The binder covered a surface of the bacterial omega-amidase YafV made up of several loops and one side of a helix, where nonpolar side chains lay beside acidic and amide-bearing ones. The binder was a 125-residue nanobody, numbered here sequentially along its chain, as is the target. All structures, and every reported gain, loss or lack of change, were computed rather than measured.

Target sequence: MKIALIQAPLVWEDIEQNTTYFKNQLHQIEPGTDLVVLPEMFTSGFTMNPERVFMTMQDKFIAELQSCCKSLDFALIGSMVIKEEELYYNRLFFIWPTGEFKTYDKRHLFSLAGEEKVYAPGTSRLVVEYKGWNICPLVCYDLRFPAFARNVGEAYDILLYVASWPDQRIYAWDSLLKARAIENMSYVVGVNRCGEDQNDNQYTGHSQVIDYMGHYLIEPQQGEVVRYCTLDKTIQDKARNRFAFLKDADEIELK

Starting nanobody: QVQLVESGGGVVQTGDSLMLSCTVSGHIPNIKQVGWFRQTPRKQREFVAAIRWSVPMKIYGNSVKGRFTVSRDNAKNMVYLRMNSLKPEDTAVYFCAVGTNALFFWRKAEGYQYWGQGTQVTVSS

In the starting model, the nanobody's CDR2 lay against Val11, Gln17 and Tyr21 of the target and formed a salt bridge to Glu224. CDR3 reached the target's Pro9 and the loops spanning Gly195 to Gln202 and Gln222 to Glu224. Each variant was made from, and compared with, the best design so far, called the reference. Mutations always refer to the binder.

The first variant combined P56T in CDR2 with F105H and K108Q in CDR3. Phe105 had rested against the target's Gly195, while Pro56 only grazed Gln17 and Thr20, and Lys108 only grazed Glu196 and Gln202. The variant was strongly disfavored by the calculation. It had no reliable docked position, so new contacts could not be assigned. A more polar residue at 105, a lost positive charge and a less rigid CDR2 could each have contributed.

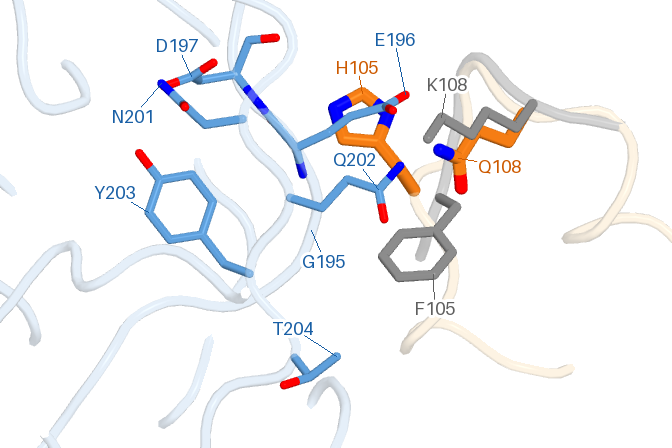
F105H and K108Q laid onto the reference pose near target Gly195, Glu196 and Gln202, with old side chains in gray, new ones in orange and target residues in blue. Throughout, dashed lines are the polar contacts of just the one model drawn; the description keeps to bonds found in a majority of the models.

L103V, F104S and F105I altered consecutive CDR3 residues, which had contacted the target's Gln222, its Pro9 and Glu224, and its Gly195, respectively. This variant was predicted to bind worse, and its placement on the target was uncertain. Serine could hardly replace a phenyl ring against proline, and the β-branched valine and isoleucine may have constrained the loop, but the effects were not separated.

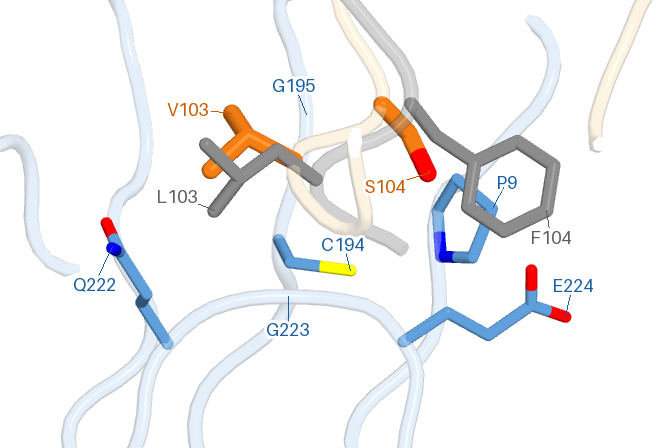
F104S and L103V near target Pro9, Gln222, Gly223 and Glu224.

F105N was then tested alone, replacing the ring that lay on the target's Gly195 with a small amide. The predicted effect was large and negative, and no dependable complex emerged. Glycine leaves the backbone exposed for a neighboring side chain to cover, and a polar amide was probably ill suited to that role.

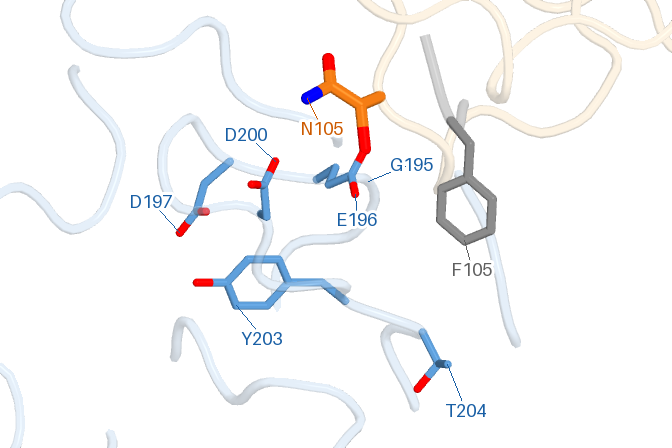
F105N near target Gly195, Glu196, Asp197 and Tyr203.

The next variant paired R52S in CDR2 with R107H in CDR3. Arg52 had made the salt bridge to the target's Glu224, and Arg107 had hydrogen-bonded to Gln198 and, through its backbone, to Glu196. The result was a much poorer predicted binder with no settled pose. Both mutations shortened a side chain and removed positive charge facing acidic loops, a plausible cost in either place.

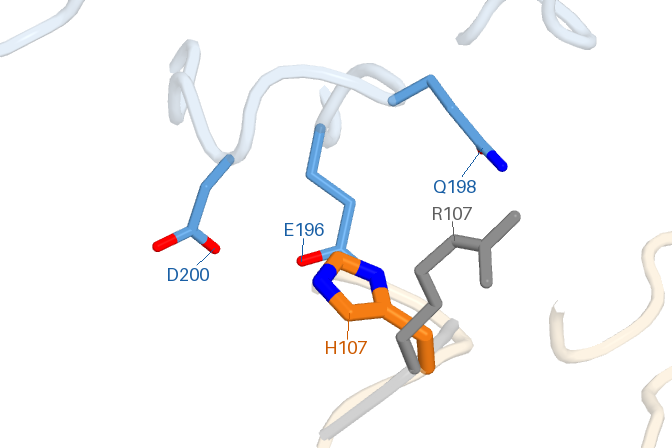
R107H laid onto the reference pose near target Glu196, Gln198 and Asp200.

F104K, W106M and R107T were introduced together in CDR3. Phe104 had lain against the target's Pro9 and Glu224, Trp106 had just brushed Glu196, and Arg107 had bonded to Glu196 and Gln198. The calculation disfavored this combination by a wide margin and could not place it with confidence. The lysine's charge evidently did not compensate for the loss of the aromatic rings and the arginine, although no single mutation could be blamed.

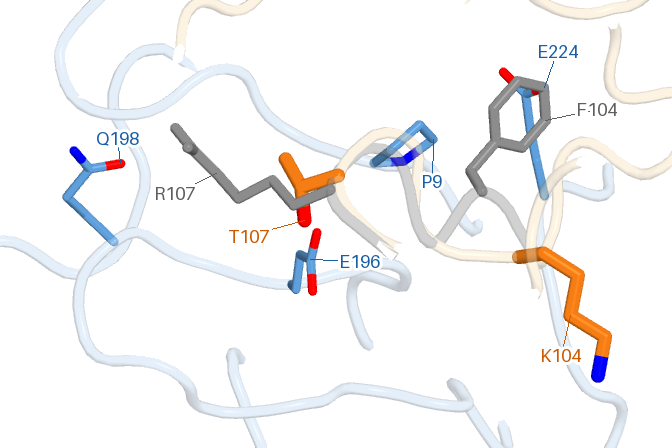
F104K and R107T laid onto the reference pose near target Pro9, Glu196, Gln198 and Glu224.

M57T was combined with K108L. In CDR2, Met57 had nestled against the target's Val11 and Tyr21, while Lys108 sat at the fringe of Glu196 and Gln202. The variant was predicted to bind far worse and lacked a well-defined binding mode. Threonine may have been too short to span the nonpolar patch, and leucine offered no charge to the acidic loop.

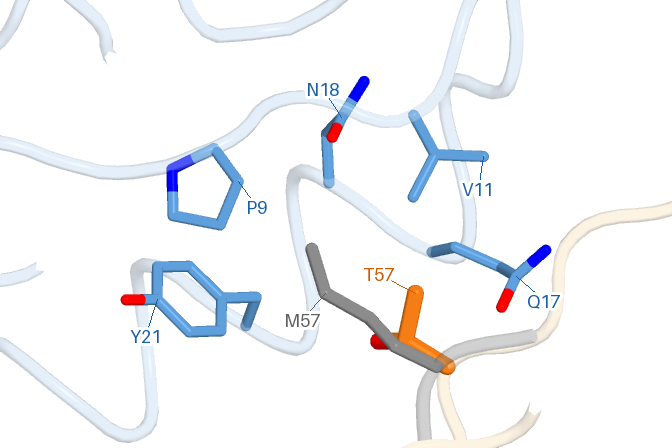
M57T laid onto the reference pose near target Val11, Gln17 and Tyr21.

F105L and K108R changed the CDR3 residue covering the target's Gly195 and the one loosely touching Glu196 and Gln202. This pair was strongly favored by the calculation and became the reference. Leu105 lay against Gln202. Arg108 formed a salt bridge with Glu196, hydrogen-bonded to the backbone of Asp200 and also leaned on Gln202. Arginine's broad guanidinium group can engage several acceptors at once, which probably suited this loop, while leucine kept position 105 nonpolar. The share due to each mutation remained unknown.

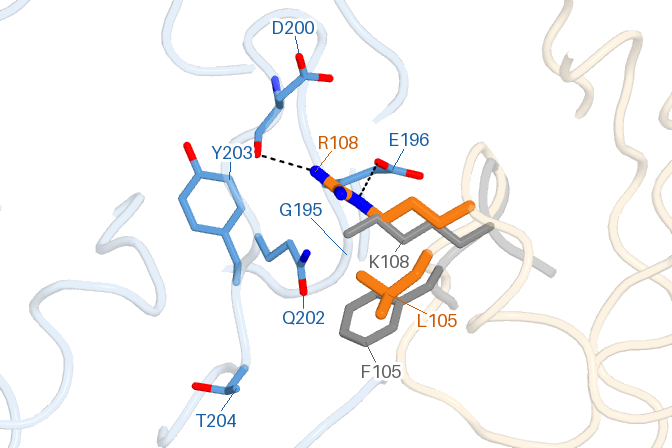
F105L and K108R near target Gly195, Glu196, Asp200 and Gln202.

K58T changed a CDR2 residue whose backbone hydrogen-bonded to the target's Gln17. The predicted effect was positive, and the mutation was carried forward. Thr58 kept the backbone bond, and in CDR3 Trp106 gained a contact with the target's Leu10. The local contacts did not explain the gain, though a shorter side chain may have let the binder settle slightly differently.

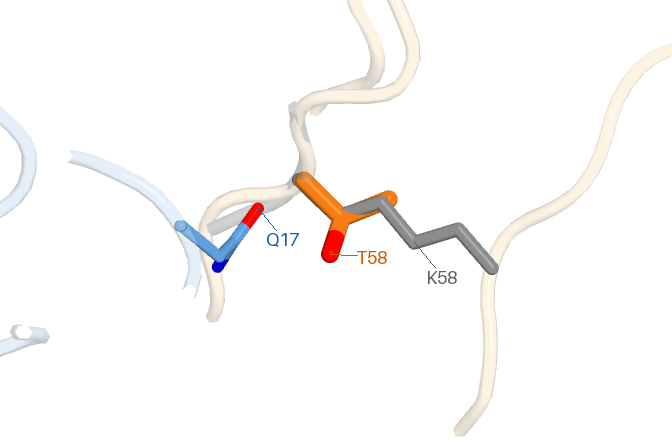
K58T beside target Gln17.

L103I, W106S and G111N followed, all in CDR3. In the reference, Leu103 touched the target's Gln222 and made a backbone-to-backbone hydrogen bond with Gly195. Trp106 lay against Pro9 and Leu10, with its backbone bonded to Glu196, and Gly111 had no persistent target contact. The variant was a far poorer predicted binder, without a trustworthy pose. Loss of the large indole was a plausible cause, but the other mutations could also have disturbed the loop.

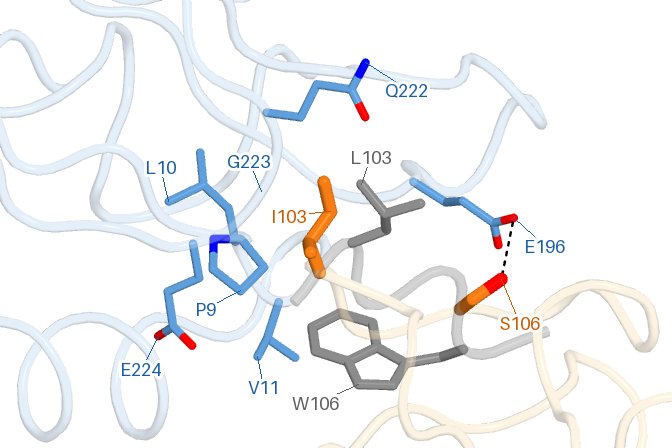
L103I and W106S near target Pro9, Leu10, Glu196 and Gln222.

Another CDR3 variant carried A102N, R107K and G111N. Ala102 had contacted the target's Gly223 and Glu224, pairing backbone to backbone with the latter. Arg107 had lain along Glu196 and Gln198, hydrogen-bonding to both and to the backbone of Asp197, whereas Gly111 made no lasting contact. The variant was predicted to bind better and became the reference. Asn102 kept the backbone pairing and added a hydrogen bond to the Glu224 backbone. Lys107 retained the Glu196 contacts and exchanged those with Asp197 and Gln198 for a salt bridge to Asp200, while Asn111 remained off the interface. Elsewhere, Thr58 gained a side-chain hydrogen bond to Gln17, and Trp106 lost its contact with Leu10. The new polar interactions may together account for the gain, but none was isolated.

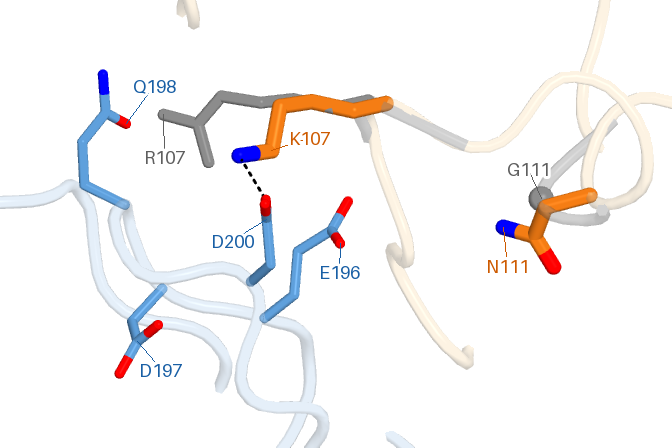
R107K and G111N, shown with target Glu196, Asp197, Gln198 and Asp200.

V55I enlarged a CDR2 side chain resting on the target's Tyr21. The predicted effect was essentially neutral, and the reference kept valine. Ile55 met the same ring, suggesting that the extra carbon was tolerated but found little more to cover.

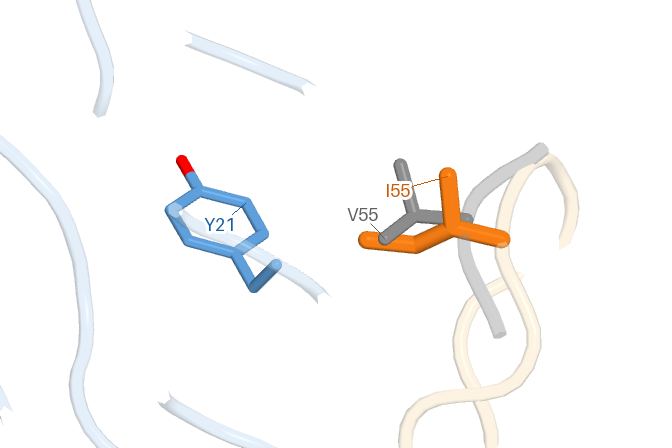
V55I beside target Tyr21.

R52G and N102Q both changed partners of the target's Glu224. Arg52 had supplied the salt bridge, and Asn102 had bonded to its backbone while touching Gly223. The calculation heavily disfavored the variant and left its position unresolved. Glycine could not form the salt bridge, and the longer glutamine may have overshot the backbone site, so either mutation could have been responsible.

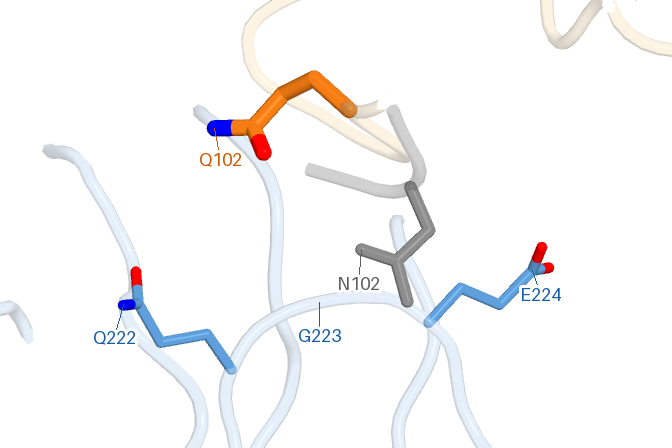
N102Q laid onto the reference pose near target Gln222, Gly223 and Glu224.

W106S was next examined alone. In this reference, the only steady target contact of Trp106 was its backbone hydrogen bond to Glu196. The mutant was predicted to bind much worse, and no convincing complex was obtained. That contact did not explain the loss, since serine has the same backbone. The indole may have supported the shape of CDR3 or shielded the surface near the target's Pro9.

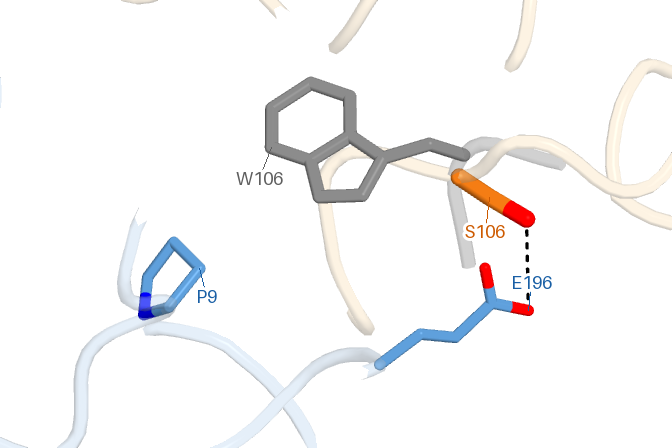
W106S near target Pro9 and Glu196.

L103I, W106S and K107R were then combined. Leu103 had touched the target's Gln222, the backbones of Trp106 and Lys107 had bonded to Glu196, and Lys107 had also lain against Glu196 and paired with Asp200. The predicted effect was strongly negative, again with no reliable pose. W106S alone had caused a large predicted loss, so this variant said little about isoleucine at 103 or arginine at 107.

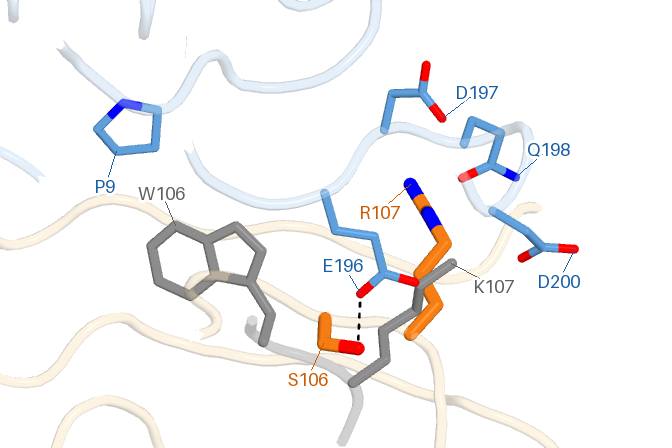
K107R and W106S near target Pro9, Glu196, Gln198 and Asp200.

The best design overall carried K58T, A102N, F105L, R107K, K108R and G111N. It was a far better predicted binder than the starting nanobody and had a confidently modelled interface. There, Leu105 touched both Gly195 and Gln202 of the target, and the binder's framework residue Asn62 hydrogen-bonded to Gln198.

Final nanobody: QVQLVESGGGVVQTGDSLMLSCTVSGHIPNIKQVGWFRQTPRKQREFVAAIRWSVPMTIYGNSVKGRFTVSRDNAKNMVYLRMNSLKPEDTAVYFCAVGTNNLFLWKRAENYQYWGQGTQVTVSS

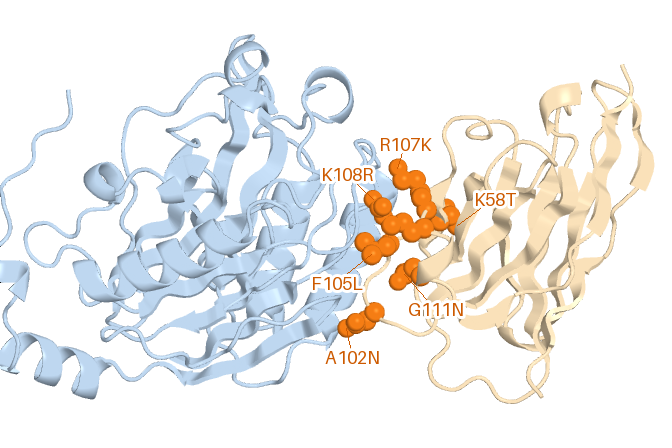
The final complex, with the target in pale blue, the binder in pale orange and side chains differing from the start as orange spheres.

Taken together, the predictions favored positive charge facing the target's acidic loops: Arg108 at Glu196, Lys107 at Asp200 and Arg52 at Glu224. They favored nonpolar cover from Leu105 over Gly195 and Gln202, Phe104 over Pro9, Leu103 at Gln222, and Met57 and Ile59 on the patch formed by Val11 and Tyr21, with valine or isoleucine serving equally at binder position 55. Small polar side chains suited the hydrogen-bonding sites, with Thr58 at Gln17 and Asn102 at the Glu224 backbone. The clearest changes to avoid, each tested alone, were asparagine at 105 and serine in place of Trp106. Removing positive charge at 52, 107 or 108, or replacing Met57 or Phe104 with polar residues, was also disfavored, though only ever tested in combination with other mutations.